Engineer: The target is pyruvate carboxylase subunit B from Euryarchaeota: MPERILRAPIPGIVQSIVVKEGQNVKFGETVVFINVMKMENPVAANANGKIKKVLVKEWDEIHYGDPLFIIEEK

The starting nanobody, numbered sequentially, is: QVKLQESGGGLVQPGESLTLSCAVSVRLSELPRVGWYRQAPGKQREMVASININDDTRYLDSVKGRFTVSRDNTKNTVKLQMNSLKPEDTAIYYCNAARLEGSRLSTYWGQGTQVTVSS

Folding the sequences together gives this model.
């Protein structure tokens, strides 16, 4: 099954991870909130599939393009 | 609506232990983050311990090694084991939960339970 890497669309601090490894997700479903300038910004899944790997932890500093999740496409 | 009900607070001597419990009215396994905050008189509410949907835990520096947060998804309860209690731990302890509602995280609070460590 093809794997998709969901990368950070903005820099910031990982605020809240709202999915767990093994969870099924749909395109557009929120998977994490990134704090940018005291605002929580939702980041959505870029594929339909299963969260294969969570690559970040809450409070990590991240930059644009940093890998956040591996999604196994279905 | 998420309802949170704390229990287990009380008056203890320095060095003693307490276990706080929080009953959660929704499926705990689906909540992104649950945990404990505390507020002492005249101070701002501060995060004490949290556990997220992936079982990652975080602790306030001053409680690391003494406090342990856990959750029991079968019993829908969150617990805080507090060991080696000190007068500085005296506070109202609040259970806290985050819930994903659409594209936003909502925050829910319990009513709080008093923990008093005599000086």

Analyst: All structures and binding outcomes here are computational estimates, and none has been measured.

Engineer: What does E30S/D56S/S103N do to the nanobody?

Analyst: Asp56 in CDR2 forms a salt bridge with target Lys57, Ser103 in CDR3 grazes target Thr30, Phe33 and Pro42, and Glu30 has no steady contact. The ranking is essentially unchanged, so the starting design remains the template. The salt bridge goes, while binder Arg33 shifts its hydrogen bond from target Ser16 to the Gln15 backbone. New contacts may offset the losses.

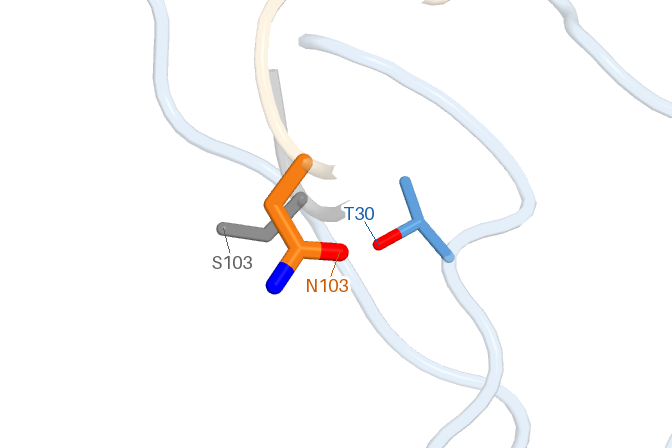
S103N near target Thr30, with the old side chain gray, the new one orange and target residues blue. Each close-up shows one of several predicted models, with close polar atoms joined by dashes; only those that persist from model to model count as bonds in the text.

Engineer: And P32R/I53L/S103G?

Analyst: Pro32 in CDR1 and Ile53 in CDR2 both rest on target Val18, Ile53 also meets target Lys20, and Ser103 is peripheral. This mutant ranks far lower, with no reliable pose. A long, charged arginine may suit that nonpolar patch poorly.

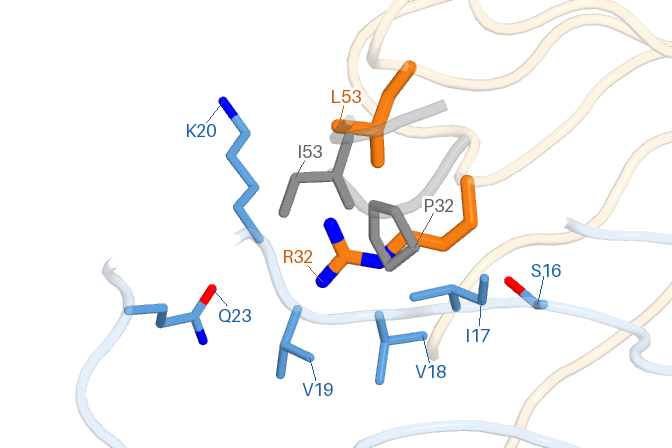
I53L and P32R near target Val18 and Lys20.

Engineer: What about I53M/R58H/L100D?

Analyst: Besides Ile53, this replaces Arg58, lying against target Trp59, and Leu100, against target Val18 and Phe33. It is predicted to bind much more weakly, and its placement is uncertain. Burying aspartate against hydrophobic side chains could be costly.

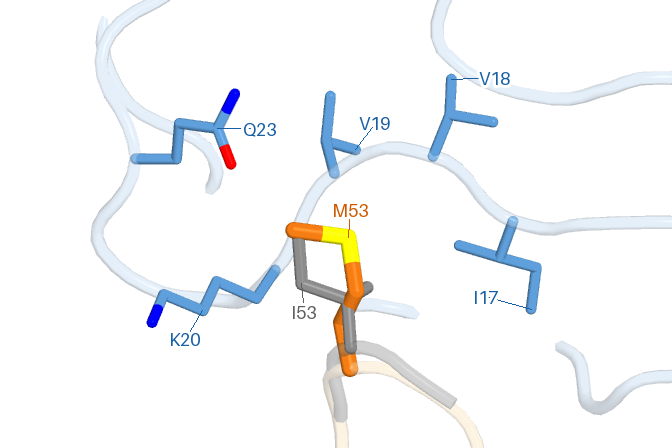
I53M near target Val18 and Lys20.

Engineer: How does R33I/R58Y/L100P fare?

Analyst: Arg33 hydrogen-bonds to target Ser16, while Arg58 and Leu100 cover nonpolar surface. The calculation strongly disfavors it and settles on no pose. Isoleucine's side chain cannot hydrogen-bond, and proline may distort CDR3.

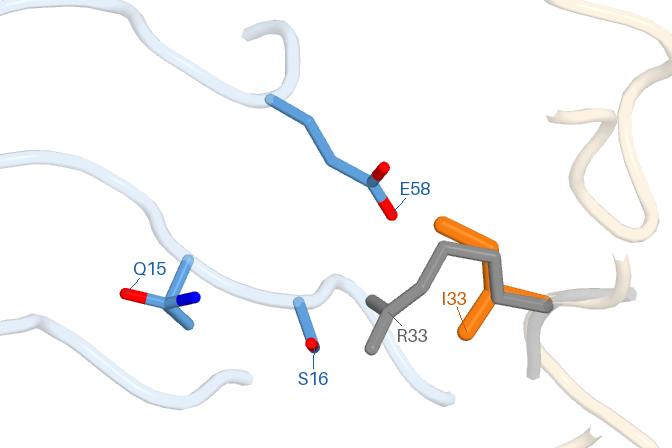
R33I, overlaid on the earlier pose, near target Gln15, Ser16 and Glu58.

Engineer: And I53V/N54T/L100T?

Analyst: Along with the packing residues Ile53 and Leu100, this changes Asn54, which hydrogen-bonds to the target backbone at Val19 and Glu21. The modelled interface deteriorates sharply, leaving no trustworthy arrangement. Threonine may not reach both backbone partners.

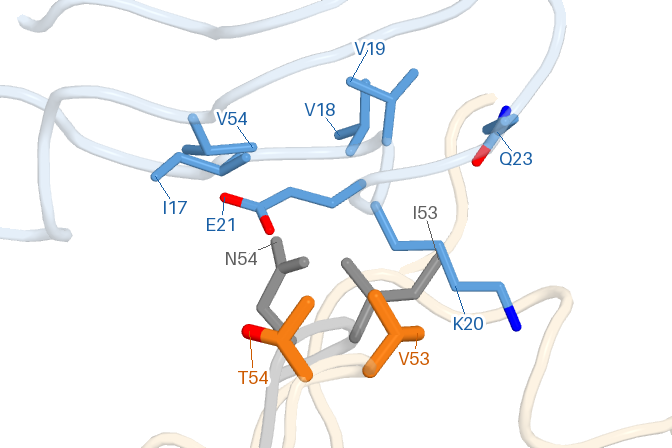
I53V and N54T, overlaid on the earlier pose, near target Val19, Lys20 and Glu21.

Engineer: What happens with D56S/R58Y/R99K/S103N?

Analyst: Asp56 pairs with target Lys57, Arg58 lies on target Trp59, Ser103 is marginal and Arg99 has no steady partner. This mutant is predicted to bind more tightly and becomes the template. Tyr58 and framework Met47 now pack against target Trp59, binder Leu105 reaches target Ser16, and binder Arg33 bonds to the target's Gln15 backbone. D56S and S103N appeared earlier without net benefit, so aromatic packing by Tyr58 is a plausible cause, though it isn't isolated.

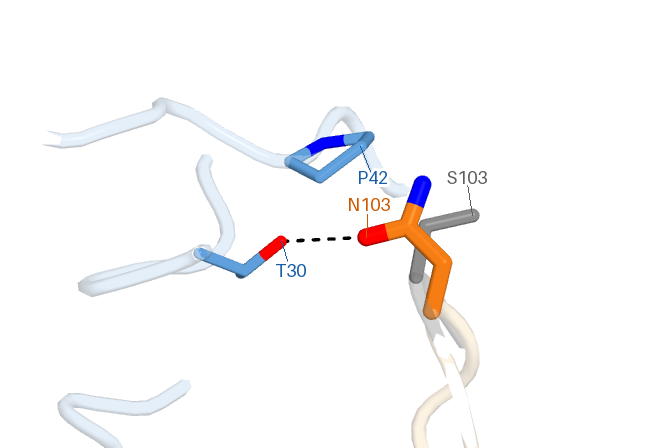
S103N near target Thr30 and Pro42.

Engineer: From there, N52T/I53L/L100M/N103K?

Analyst: Asn52 hydrogen-bonds to target Glu58, Ile53 leans on target Lys20, Leu100 spans target Val18 and Phe33, and Asn103 hardly engages. The ranking falls steeply, with no dependable pose. Losing the Asn52 bond is one possible reason.

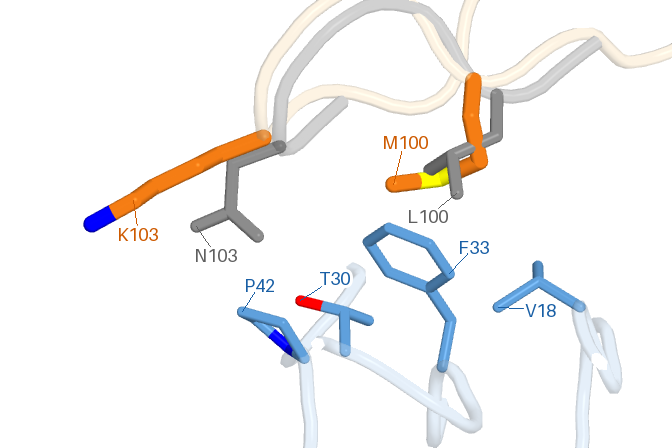
L100M and N103K near target Val18, Thr30, Phe33 and Pro42.

Engineer: And P32A/R33L/Y58S/L105F?

Analyst: In order, these touch target Val18, the Gln15 backbone, Trp59, and Ser16 with Phe33. The set is predicted to weaken binding greatly, and no clear complex emerges. Removing a hydrogen-bond donor and an aromatic ring together may be too much.

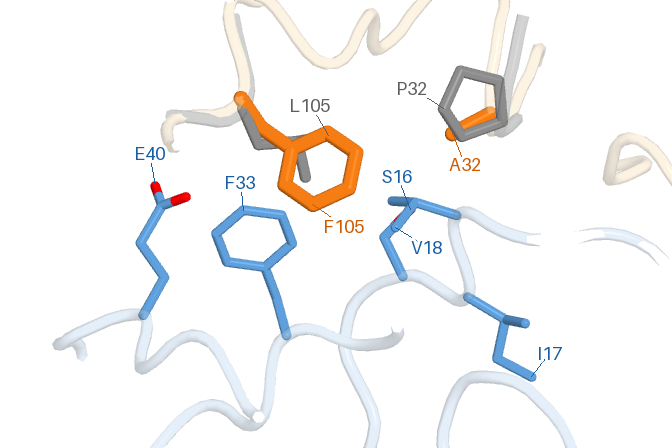
L105F and P32A, overlaid on the earlier pose, near target Val18, Phe33 and Glu40.

Engineer: What about I53T/N54I/Y58G?

Analyst: All are in CDR2, where Ile53 and Asn54 contact the target's Val19–Glu21 loop and Tyr58 covers its Trp59. This mutant is heavily disfavored and cannot be placed reliably. It probably loses both the amide's hydrogen bonds and the ring's packing.

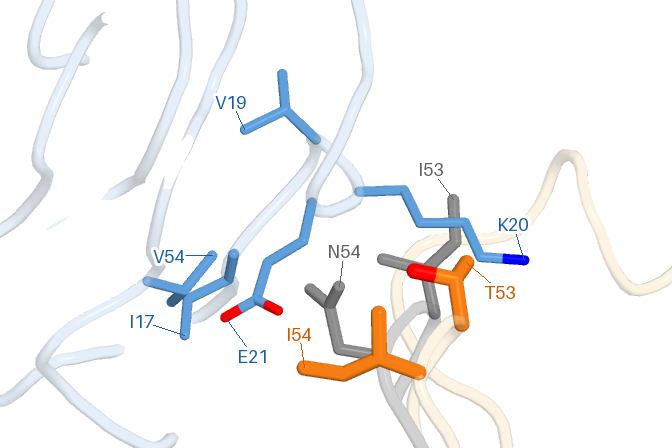
N54I and I53T, overlaid on the earlier pose, near target Val19, Lys20 and Glu21.

Engineer: How about P32A/L100A/N103S?

Analyst: Pro32 and Leu100 share target Val18, Leu100 also meets target Phe33, and Asn103 skims the edge. The ranking holds about level, and the template stays. Both alanines still reach target Val18, and Ser103 rests on target Pro42. Small nonpolar groups apparently suffice, even without position 100 touching target Phe33.

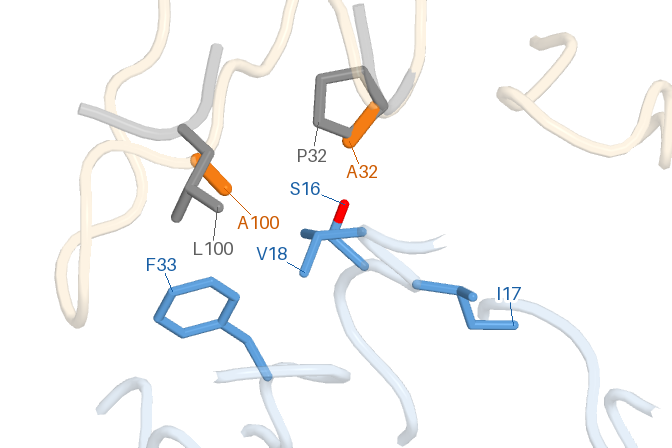
P32A and L100A near target Val18 and Phe33.

Engineer: And P32L/S56W/L105Y?

Analyst: Pro32 sits on target Val18, Ser56 brushes target Lys57, and Leu105 lies across target Ser16 and Phe33. The modelled interface deteriorates badly, with no convincing pose. All three side chains grow, so crowding is plausible.

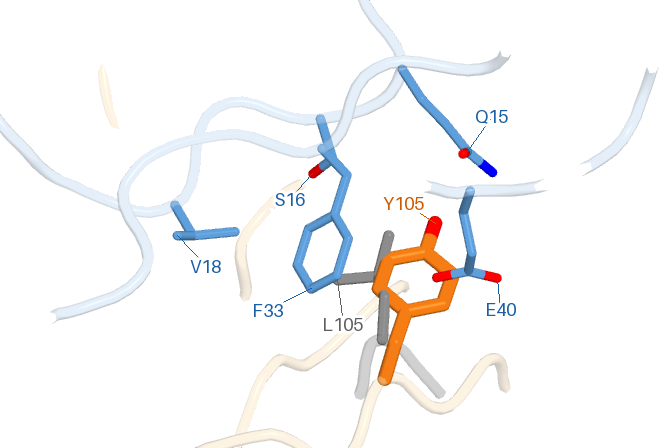
L105Y, overlaid on the earlier pose, near target Ser16, Phe33 and Glu40.

Engineer: What does I53T/N54R/S56A/L100N give?

Analyst: Ile53 and Asn54 meet target Lys20, Asn54 bonds to the flanking backbone, Ser56 scarcely contributes, and Leu100 touches target Val18. Much weaker binding is predicted, without a settled pose. Arginine may overshoot the backbone partners and repel that lysine.

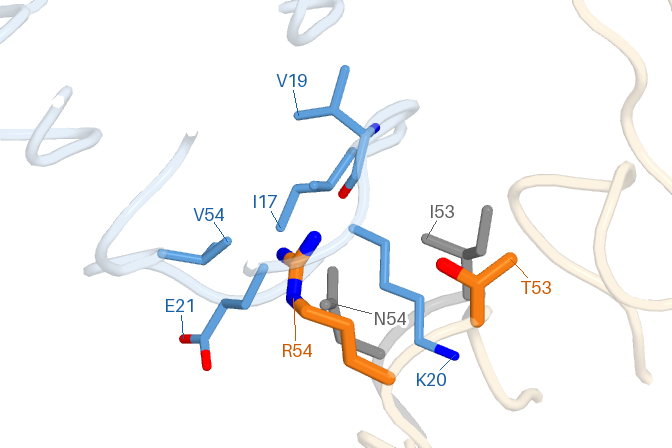
N54R and I53T, overlaid on the earlier pose, near target Val19, Lys20 and Glu21.

Engineer: And N54F/Y58W/R104K/L105F?

Analyst: Asn54 holds the target loop, Tyr58 meets target Trp59, and Leu105 packs against target Phe33, which Arg104 only grazes. It ranks far lower, and its position is unresolved. Phe54 has no side-chain hydrogen bonds to offer, and the larger rings may not fit.

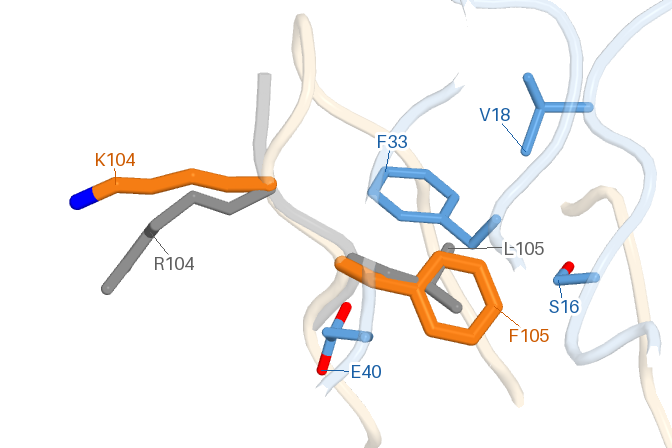
L105F and R104K, overlaid on the earlier pose, near target Ser16, Phe33 and Glu40.

Engineer: What about N52R/N54F/S56L/L100F?

Analyst: The asparagines bond to target Glu58 and the loop backbone, Ser56 is near target Lys57, and Leu100 is on target Val18 and Phe33. The calculation disfavors this mutant by a wide margin and gives no credible pose. Bulky replacements probably disrupt the short polar contacts.

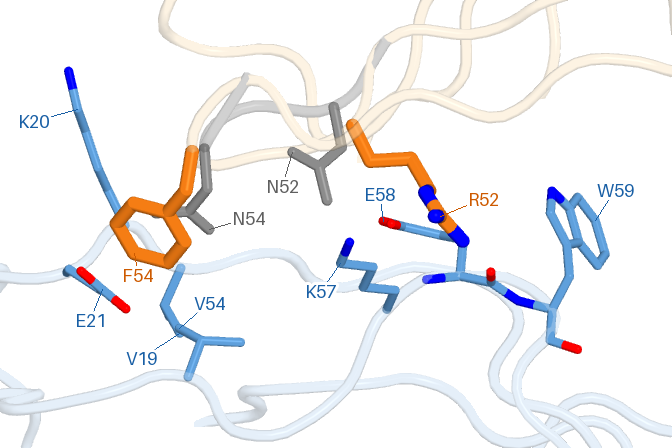
N54F and N52R, overlaid on the earlier pose, near target Lys20, Glu21 and Glu58.

Engineer: And L31I/A98T/L100A?

Analyst: Leu31 and Ala98 have no steady target contact, while Leu100 touches target Val18 and Phe33. The modelled interface improves, making this the template. Ala100 keeps target Val18, Thr98 brushes target Ser16, and binder Leu105 gains target Glu40. L100A was also in a neutral mutant, so the other two mutations may help, perhaps by adjusting the loops.

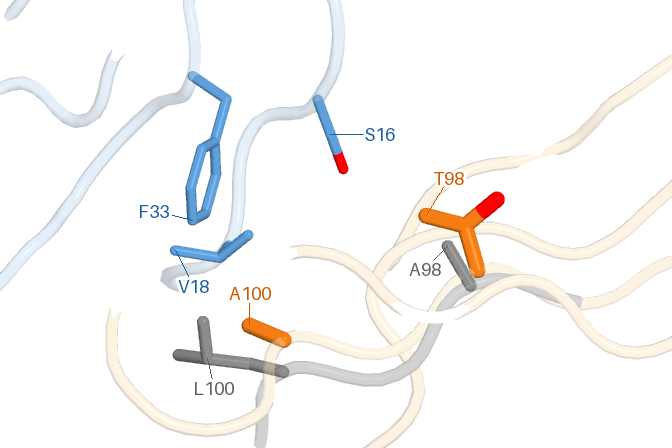
L100A and A98T near target Ser16, Val18 and Phe33.

Engineer: How does V34L/N54G/T57I do?

Analyst: Of these, only Asn54 steadily contacts the target, at Val19 through Glu21. Predicted binding weakens greatly. Gly54 loses both hydrogen bonds and only skims target Lys20. That points to the asparagine's importance, although the other mutations could alter the nanobody's shape.

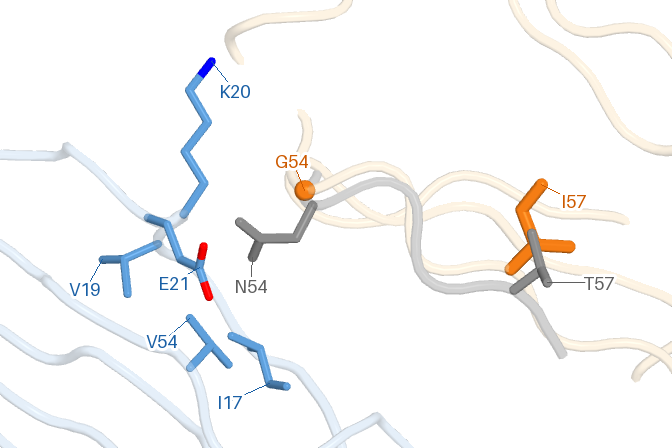
N54G and T57I near target Val19, Lys20 and Glu21.

Engineer: And P32Y/R33Y/L105I?

Analyst: Pro32 touches target Val18, and Arg33 target Gln15 and Trp59. Leu105 now contacts target Gln15, Ser16, Phe33 and Glu40, with a backbone hydrogen bond to the last. The mutant ranks much lower and has no reliable placement. Two tyrosines may crowd CDR1, and isoleucine branches differently from leucine.

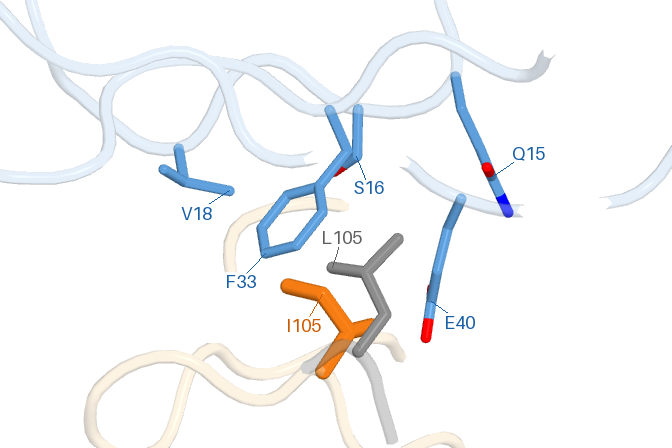
L105I, overlaid on the earlier pose, near target Gln15, Ser16, Phe33 and Glu40.

Engineer: What about P32A/S50V/L105F?

Analyst: Pro32 and Leu105 make those same contacts, and Ser50 has no steady one. The modelled interface deteriorates severely, leaving the pose uncertain. P32A was tolerated earlier, so suspicion falls on an oversized Phe105 or an indirect effect of Val50.

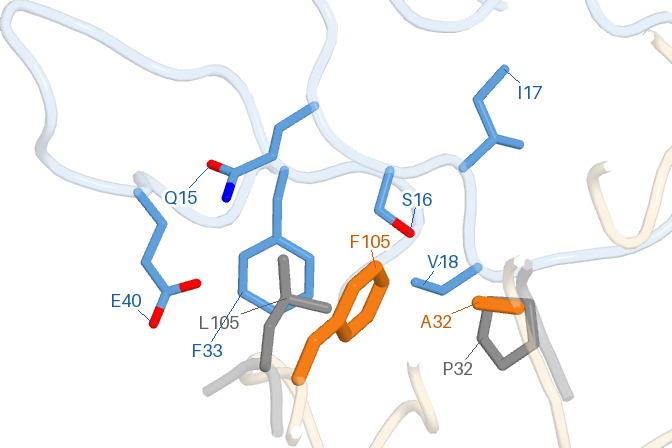
L105F and P32A, overlaid on the earlier pose, near target Val18, Phe33 and Glu40.

Engineer: Which design is best overall?

Analyst: The one carrying L31I/D56S/R58Y/A98T/R99K/L100A/S103N ranks far above the start, with moderate confidence in its predicted interface: QVKLQESGGGLVQPGESLTLSCAVSVRLSEIPRVGWYRQAPGKQREMVASININDSTYYLDSVKGRFTVSRDNTKNTVKLQMNSLKPEDTAIYYCNATKAEGNRLSTYWGQGTQVTVSS

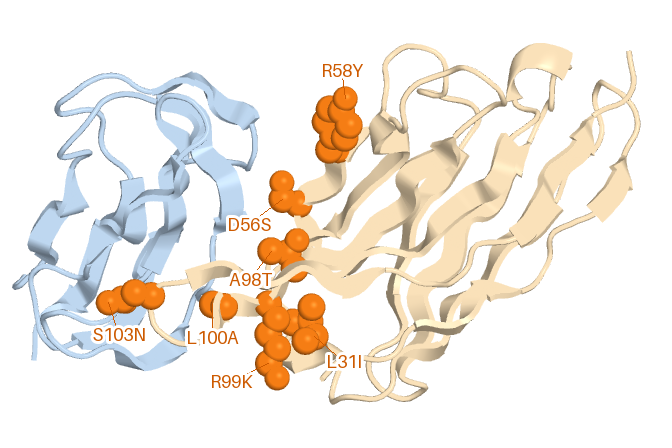
The final complex, with the target pale blue, the binder pale orange and changed side chains as orange spheres.

Engineer: So what does this target want from a binder?

Analyst: The predictions favor short polar amides in CDR2, with Asn54 bonding to the target's Val19 and Glu21 backbone and Asn52 to its Glu58. Between them, Ile53 packs against target Lys20. Target Trp59 is covered by binder Tyr58, Met47 and Arg33, which also bonds to the target's Gln15 backbone. Compact nonpolar residues at binder positions 32 and 100 suit target Val18, and Leu105 fits between target Ser16, Phe33 and Glu40. Binder Asn103 ends up bonding to target Thr30, but serine seems acceptable there, and the salt bridge to target Lys57 appears dispensable.

The calculations argue against replacing binder Arg33, Asn52, Ile53, Asn54 or Leu105, enlarging position 32, or putting polar groups at 100. Those mutations always came with others, so each individual warning remains an inference.